Interviewer: The target is an EAL domain-containing protein from Vibrio, possibly just one domain of it. The partner is a 68-residue minibinder.

Target sequence: LIISIGDWVLEQACLQLSRWQSDFQYLTLSVNVSYKQFTHPDFVTKVESVLERYPILPGTLKLELTETLLVDDIELTIAHMQALKVRGIIFSLDDFGTGYSSLQYLKRLPISQIKIDRSFVSELEDNPNDQSIVTATIAMAKALGIDVIAEGVET

Starting binder: MKSGDVIIEDGKIRIRFGELSISIQPRSKISSSSDFFEEVLDFLGEFGPEDFKENAKEALKKAFEALS

The two are predicted to dock like this:
């Protein structure tokens, strides 16, 4: 169910971006993509097909992925990201720090952004070892030119 | 997902609905906002609950006032 809804959302996003880009500049549309959707064997082919039907400006569609992809199938993730980067798609990692982080993969990932939930940052205050690892990861991300954003609704 | 999860961040409008989210970065100065924002509302209404459009309309109105 979530895969078919996500595929429909991606198609509608590309359709709408192609309409908007003739009238509106600097429009960026971000869509979150589930692990099941992204790791599907047909995912890259499906996205490429949509982009052929609805051409968009490079850098206007951003896919938001969770860190879980780095843990479960990093080589597939890198391959799919690289194939789609050639088509002008940019990537962001959401919920950074909720899974097993790997510094060695940040250099290989063609991502432009990492998002950290502010509630997760609060939990790190009670765990100095995890805090040190996240701090080092953020420093490396910045050195690689990757944006790091604290995001979320915290009260 | 709550229908009121429309957030303005750094000149971006982020809308969450269910397990999906869409973020739109409007142009830095929005002078012809009614046509663009109506298109945004129509697009996002495809993904949200029935009252989503009313909440999104209010957030877009606030974003326009803040940017003008």
């Amino acid at each position: 169910l979530i895969i078919s809804i996500g595929d429909w959302v991606l198609e509608q996003a590309c359709l709408q971006l192609s309409r908007w880009q003739s009238d509106f500049q600097y429009l960026t549309l971000s869509v979150n993509v589930s692990y099941k959707q992204f790791t599907h064997p047909d995912f890259v082919t499906k996205v490429e097909s949509v982009l052929e039907r609805y051409p968009i400006l490079p850098g206007t569609l951003k896919l938001e992925l969770t860190e879980t992809l780095l843990v479960d199938d990093i080589e597939l993730t890198i391959a799919h990201m690289q194939a789609l980067k050639v088509r002008g798609i940019i990537f962001s990692l959401d919920d950074f720090g909720t899974g097993y982080s790997s510094l060695q993969y940040l250099k290989r990932l063609p991502i432009s952004q990492i998002k950290i939930d502010r509630s997760f940052v609060s939990e790190l205050e009670d765990n100095p070892n995890d805090q040190s690892i996240v701090t080092a990861t953020i420093a490396m991300a910045k050195a690689l030119g990757i944006d790091v954003i604290a995001e979320g609704v915290e009260t | 997902m709550k229908s009121g999860d429309v957030i303005i961040e750094d000149g971006k409008i982020r809308i969450r609905f269910g397990e999906l989210s869409i973020s739109i970065q409007p142009r830095s100065k929005i002078s012809s906002s009614s046509d663009f924002f109506e298109e945004v509302l129509d697009f996002l209404g495809e993904f949200g609950p029935e009252d989503f459009k009313e909440n999104a309309k209010e957030a877009l109105k606030k974003a326009f006032e803040a940017l003008s």

What is the site like?

Designer: The target offers a strand running from L27 to N32, beside a helix bearing W8, V9 and W20, with charged residues such as E151 nearby. The binder's third strand pairs with that strand, and its first helix covers the hydrophobic side chains. All structures and binding outcomes here are computed predictions, not measurements.

Interviewer: Call the best design so far the template. In round one, would the binder mutations V40W, F43L and F47Y be expected to compromise its hold?

Designer: Yes, the predicted hold weakens, and no reliable pose emerges. In the template, V40 and F43 rest on target W20, and F47 on W8 and V9. Changing size and polarity together may spoil that fit.

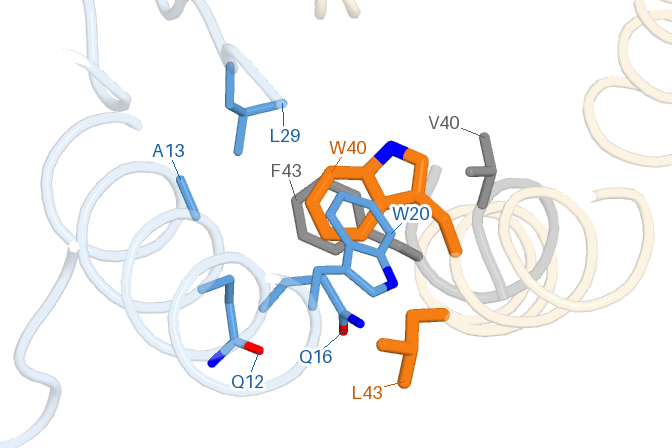
F43L and V40W overlaid on the template's pose near target Q16, W20 and L29, with old side chains gray, new ones orange and target residues blue. Each close-up shows one of several predicted models, with close polar atoms joined by dashes; the text goes by what most predictions agree on, which may be fewer bonds.

Interviewer: Which describes the modelled variant with L20I, S21L, S28R and F36L: stronger or weaker?

Designer: Much stronger in the prediction, so it becomes the template. I20 reaches target I5 as well as V9, L21 adds a backbone hydrogen bond to N32, and R28 finds Y26. L36 keeps target F24 but gives up W20 and L27, while binder F17 settles on I5 and W8. Broader hydrophobic cover may help, though no single mutation can take the credit.

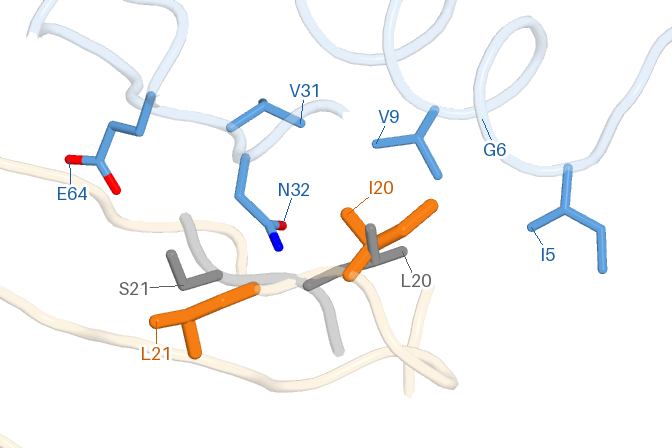
L20I and S21L near target I5, V9 and N32.

Interviewer: How would you categorise E19N, I22Q and S23N?

Designer: Sharply affinity-reducing, as modelled, with no dependable pose. Binder I22 lies against target V9 and V31, a greasy setting that probably suits glutamine poorly. E19 and S23 bond through backbone, so their role is less clear.

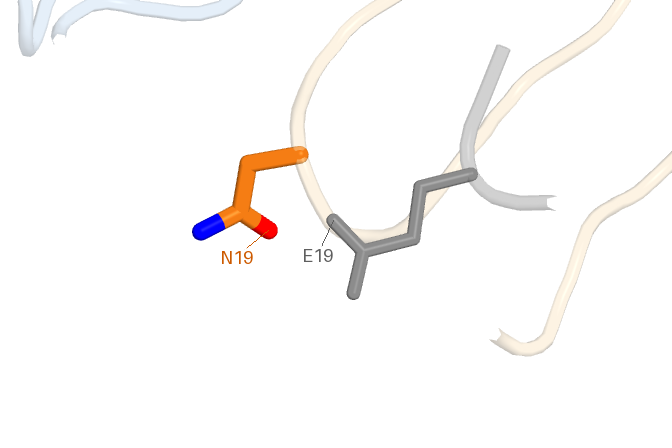
E19N overlaid on the template's pose, with no target residue close enough to draw.

Interviewer: With L36A and E46Q, is the predicted binding weaker or stronger?

Designer: Far weaker, the model suggests. A36 still touches target F24 and adds Y26, and Q46 only grazes the target helix. Elsewhere, binder I22 loses target V31 and I24 loses W20, suggesting looser packing.

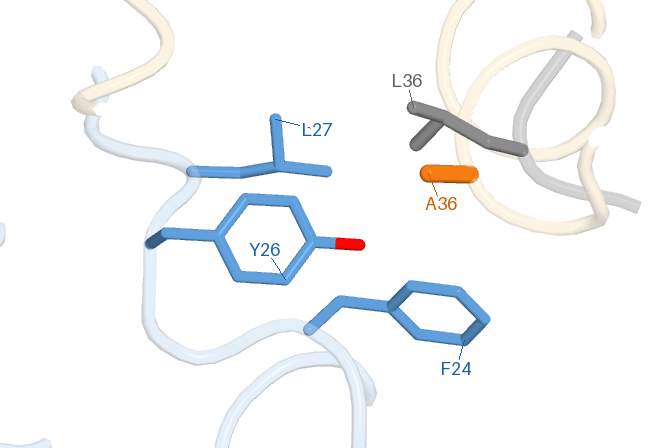
L36A beside target F24, Y26 and L27.

Interviewer: After E9D and Q25R, does computed binding go down?

Designer: Yes, predicted binding drops steeply, and the placement is uncertain. Binder E9 hardly meets the target, while Q25 pairs with target T28. Arginine there might be repelled by nearby target K62.

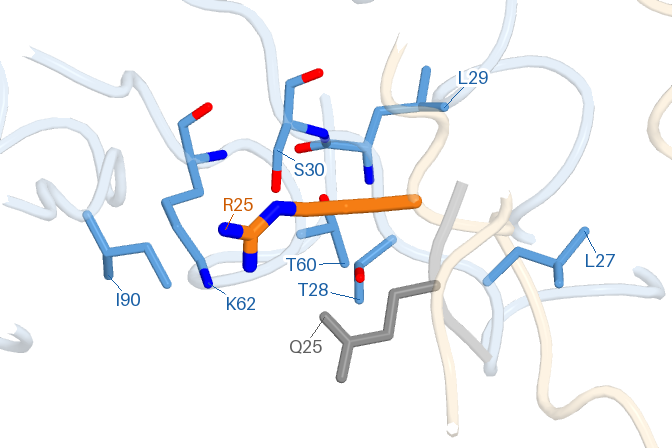
Q25R overlaid on the template's pose near target T28, S30 and K62.

Interviewer: Is the variant with L21N, I24A, L36F and E39Q expected to be worse at binding?

Designer: Yes, it is predicted to be much worse, without a trustworthy pose. Alanine removes most of the side chain covering target W20 and L29, and glutamine lacks the charge for E39's salt bridge to target R19. Either could matter.

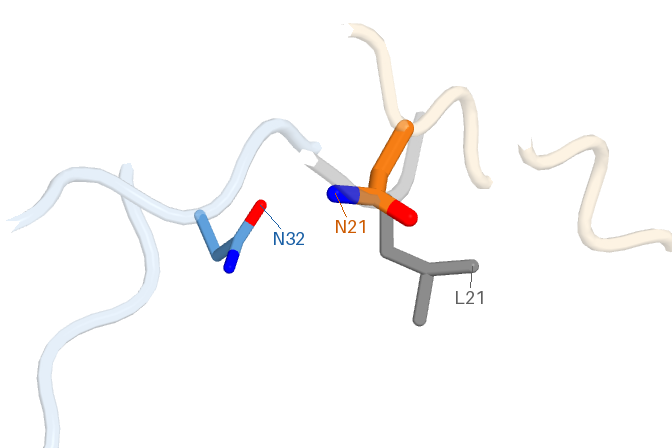
L21N overlaid on the template's pose beside target N32.

Interviewer: Would K12N, L21Q and R27Y compromise the predicted hold?

Designer: Yes, severely in the model, and the pose shifts. Position 12 loses its salt bridge to target E151, and position 27 lets go of Y26 and T28. Q21 pairs with target S30 instead of N32, suggesting the strand has slipped.

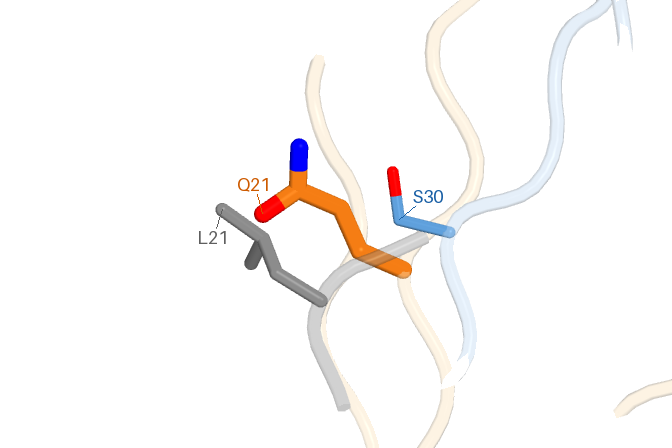
L21Q beside target S30, with the old binder laid onto the new pose.

Interviewer: Are K12R, F17L, E19D and R28K expected to make a stronger binder or a weaker one?

Designer: A much weaker one is predicted. R12, D19 and K28 keep their predecessors' main contacts, but L17 no longer reaches target I5, W8 or V9. The missing ring is the likeliest cause.

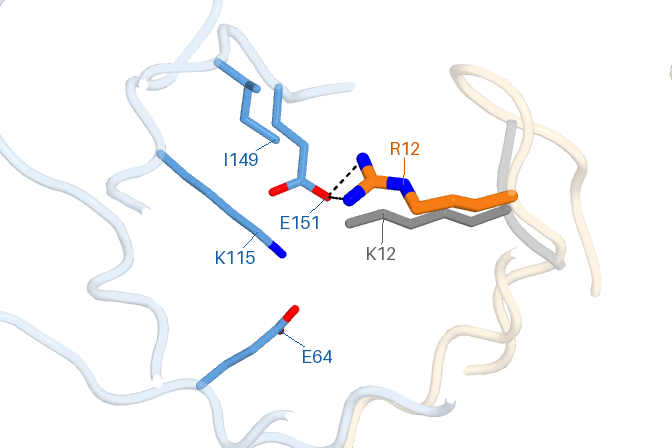
K12R near target K115 and E151.

Interviewer: What category fits L21A, Q25I, R28K and F43M?

Designer: Strongly affinity-reducing by prediction, with no settled pose. Two mutations alter the pairing strand, and flexible methionine replaces the ring lying on target Q16, W20 and L29. Their effects can't be separated.

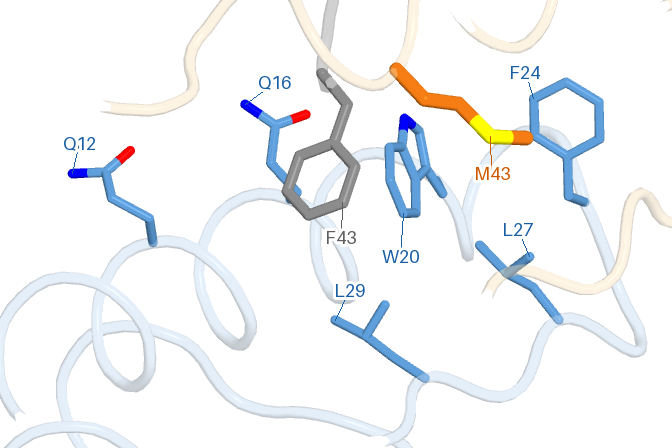
F43M among target Q16, W20 and L29.

Interviewer: Would S3K, E19L, P26G and S31K weaken the modelled binding or strengthen it?

Designer: They are predicted to weaken it greatly, and the model cannot place the binder firmly. The old contacts explain little: E19 has a backbone bond to target N32, and the others make scant contact or none. Glycine might loosen the strand's end.

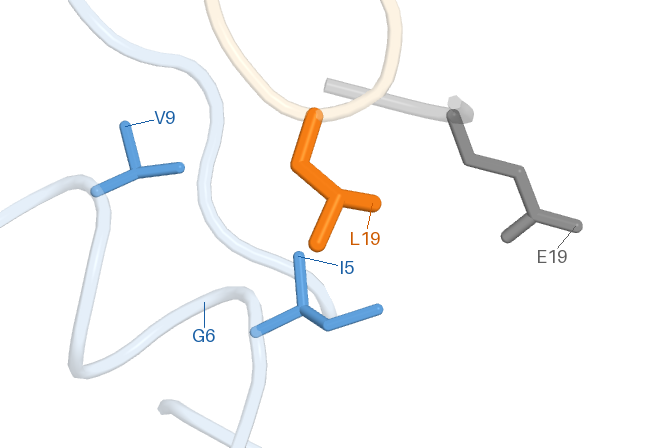
E19L overlaid on the template's pose near target I5, G6 and V9.

Interviewer: Does predicted binding fall after F17L and L36K?

Designer: Yes, a large fall is expected, with no convincing pose. The ring covering target I5, W8 and V9 goes again, and a charge replaces the leucine against F24. Both plausibly cost hydrophobic packing.

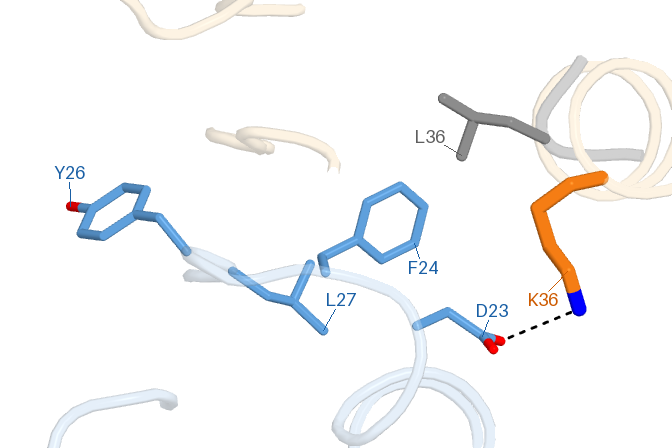
L36K near target D23, F24 and Y26.

Interviewer: Is the variant with Q25M, D35E, L36M and F43Y predicted to be worse than the template?

Designer: Yes, far worse as computed, and the pose is unresolved. Tyrosine brings a hydroxyl toward target W20 and L29, where it may lack a partner, but the mutations facing target T28 and F24 could also contribute.

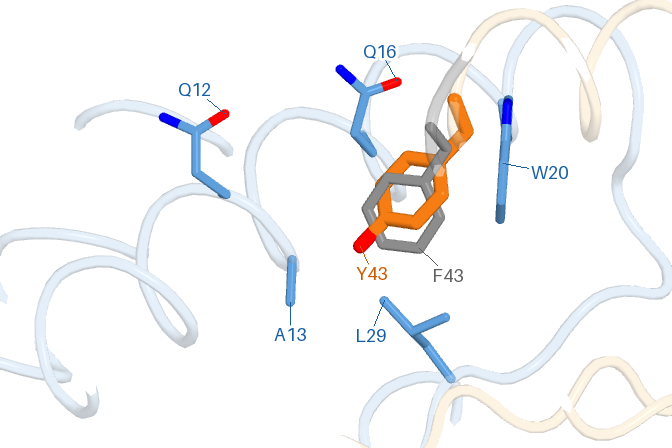
F43Y among target Q16, W20 and L29.

Interviewer: Would E9D, D10E, D35T and V40L be expected to loosen the hold?

Designer: Yes, the predicted hold loosens greatly, even though T35 and L40 pack more closely on target F24 and W20. E10 keeps the salt bridge to target R118 but loses D10's hydrogen bond to G152, and binder E39 loses its salt bridge to R19. Those polar losses may outweigh the packing.

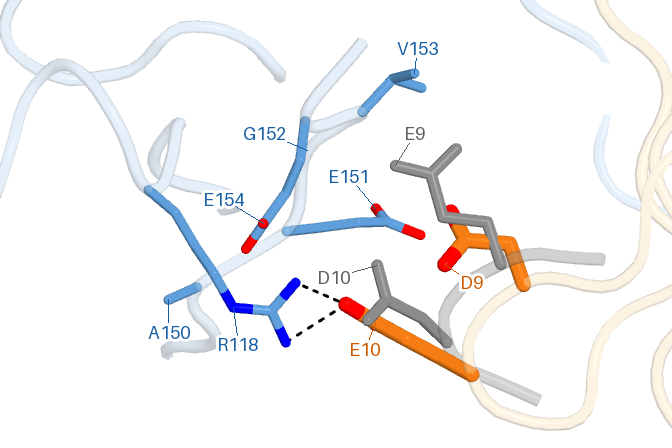
D10E and E9D near target R118, E151 and G152.

Interviewer: Which describes the computed binding with S32E and E46K: stronger or weaker?

Designer: Stronger, by prediction, and this is the new template. Where E46 only brushed target W8, K46 hydrogen-bonds to Q12, and binder E39 gains a bond to W20. Lysine's reach may help, though E32, which makes no lasting contact, could act indirectly.

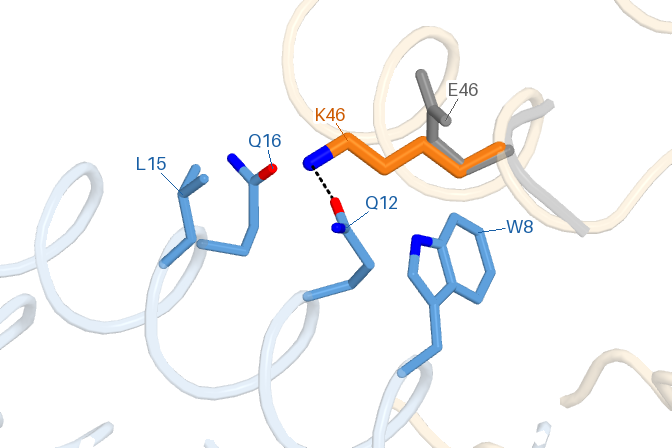
E46K near target W8, Q12 and Q16.

Interviewer: How do you categorise I7R, D35R and G45A?

Designer: Affinity-enhancing in the model, so all three carry forward. D35 only skimmed target F24, whereas R35 lies against it and forms a salt bridge with D23. That charge match is a plausible reason. R7 and A45 stay off the target, though alanine may steady the helix.

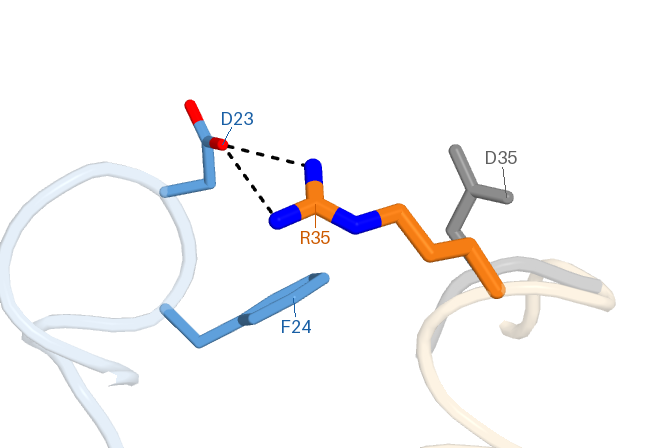
D35R beside target D23 and F24.

Interviewer: Would P26A with R35S give weaker or stronger predicted binding?

Designer: Weaker, the prediction says. A26 keeps proline's light contacts, while S35 loses target D23 and scarcely reaches F24. That supports a role for arginine, without isolating it.

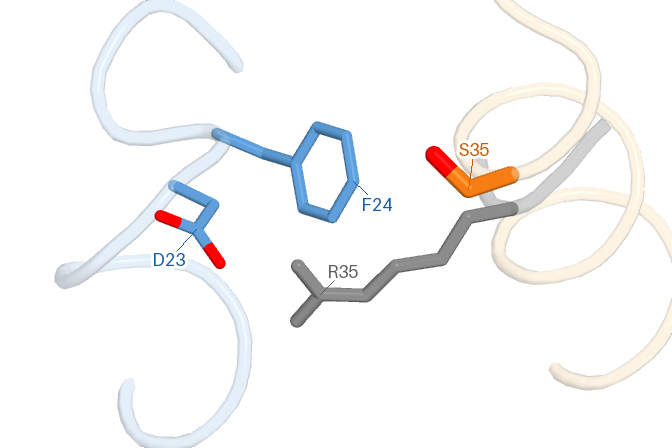
R35S beside target D23 and F24.

Interviewer: With F17Y, R28K and E39D, is binding expected to go down?

Designer: Yes, modelled binding falls a long way. Y17 loses target V9, though K28 keeps Y26. D39 is apparently too short to retain the salt bridge to target R19 or the hydrogen bonds to Q16 and W20.

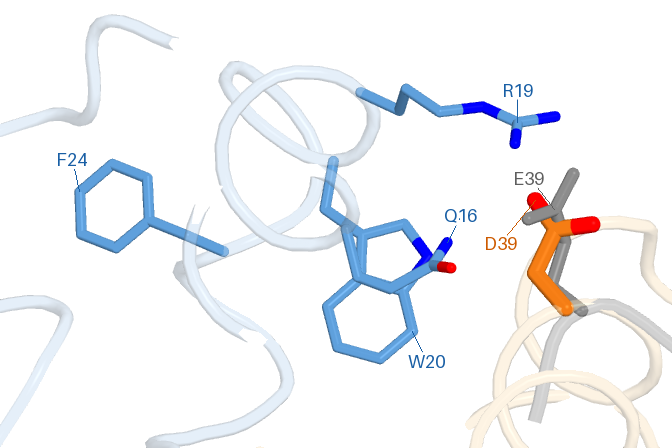
E39D near target Q16, R19 and W20.

Interviewer: Is the variant with I30V, L36R and E39R worse at binding, as modelled?

Designer: Yes, much worse in the prediction, with no credible pose. Positive charge replaces both the acid paired with target R19 and the leucine on F24, so repulsion is plausible. Valine also trims the side chain touching target Y26.

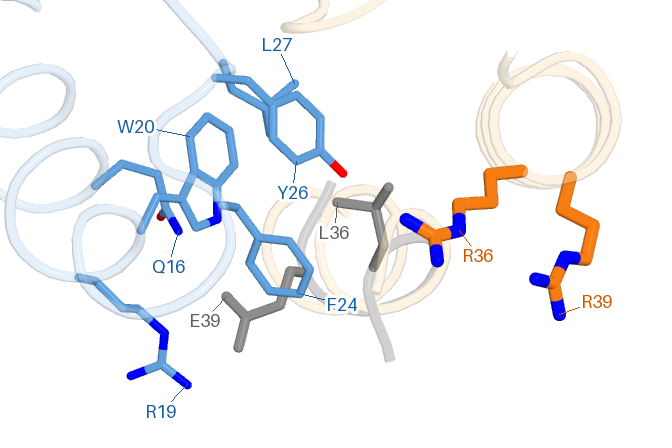
E39R and L36R overlaid on the template's pose near target R19, W20 and F24.

Interviewer: Would R14M, E19A and F47N compromise the computed hold?

Designer: Yes, it is predicted to suffer badly, and no clear pose emerges. Methionine cannot keep R14's salt bridge to target E151, and small, polar asparagine is unlikely to replace F47's ring against W8, V9 and Q12.

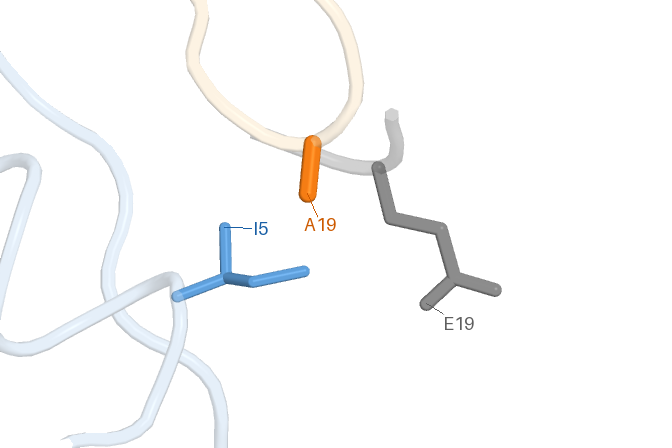
E19A overlaid on the template's pose near target I5.

Interviewer: Which design comes out best overall?

Designer: The template combining L20I, S21L, S28R and F36L with S32E, E46K, I7R, D35R and G45A. It is predicted to bind far better than the start, with a confidently modelled interface.

Final binder: MKSGDVRIEDGKIRIRFGEILISIQPRRKISESSRLFEEVLDFLAKFGPEDFKENAKEALKKAFEALS

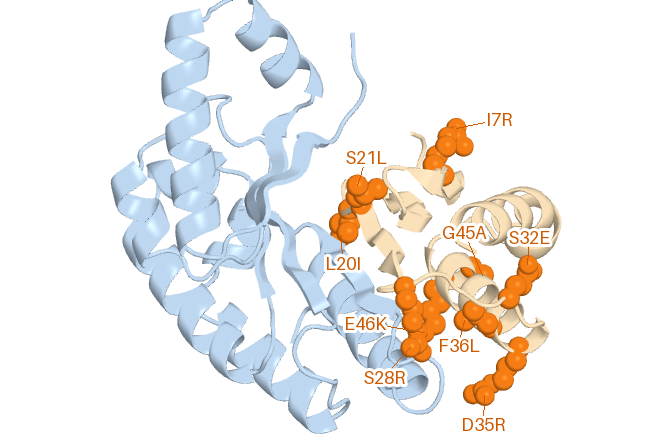
The final complex, with the target pale blue, the binder pale orange and side chains that differ from the start as orange spheres.

Interviewer: So what does this target want from a binder?

Designer: The predictions favor a strand whose backbone, at binder positions 21, 23 and 25, pairs with target N32, S30 and T28. Around it they favor hydrophobic cover: isoleucines at 20, 22 and 24 and phenylalanines at 17, 43 and 47 over target I5, W8, V9, W20 and L29, with leucine at 36 on F24.

At the rim they favor matched charges and sufficient reach. Binder D10 meets target R118, K12 and R14 meet E151, R35 meets D23, and E39 meets R19. Binder R28 rests on target Y26, and K46 bonds to Q12.

They argue against shrinking the hydrophobic residues or making them polar, putting a charge at 36, and shortening, neutralising or reversing the acid at 39. Because every round combines mutations, each preference remains an inference.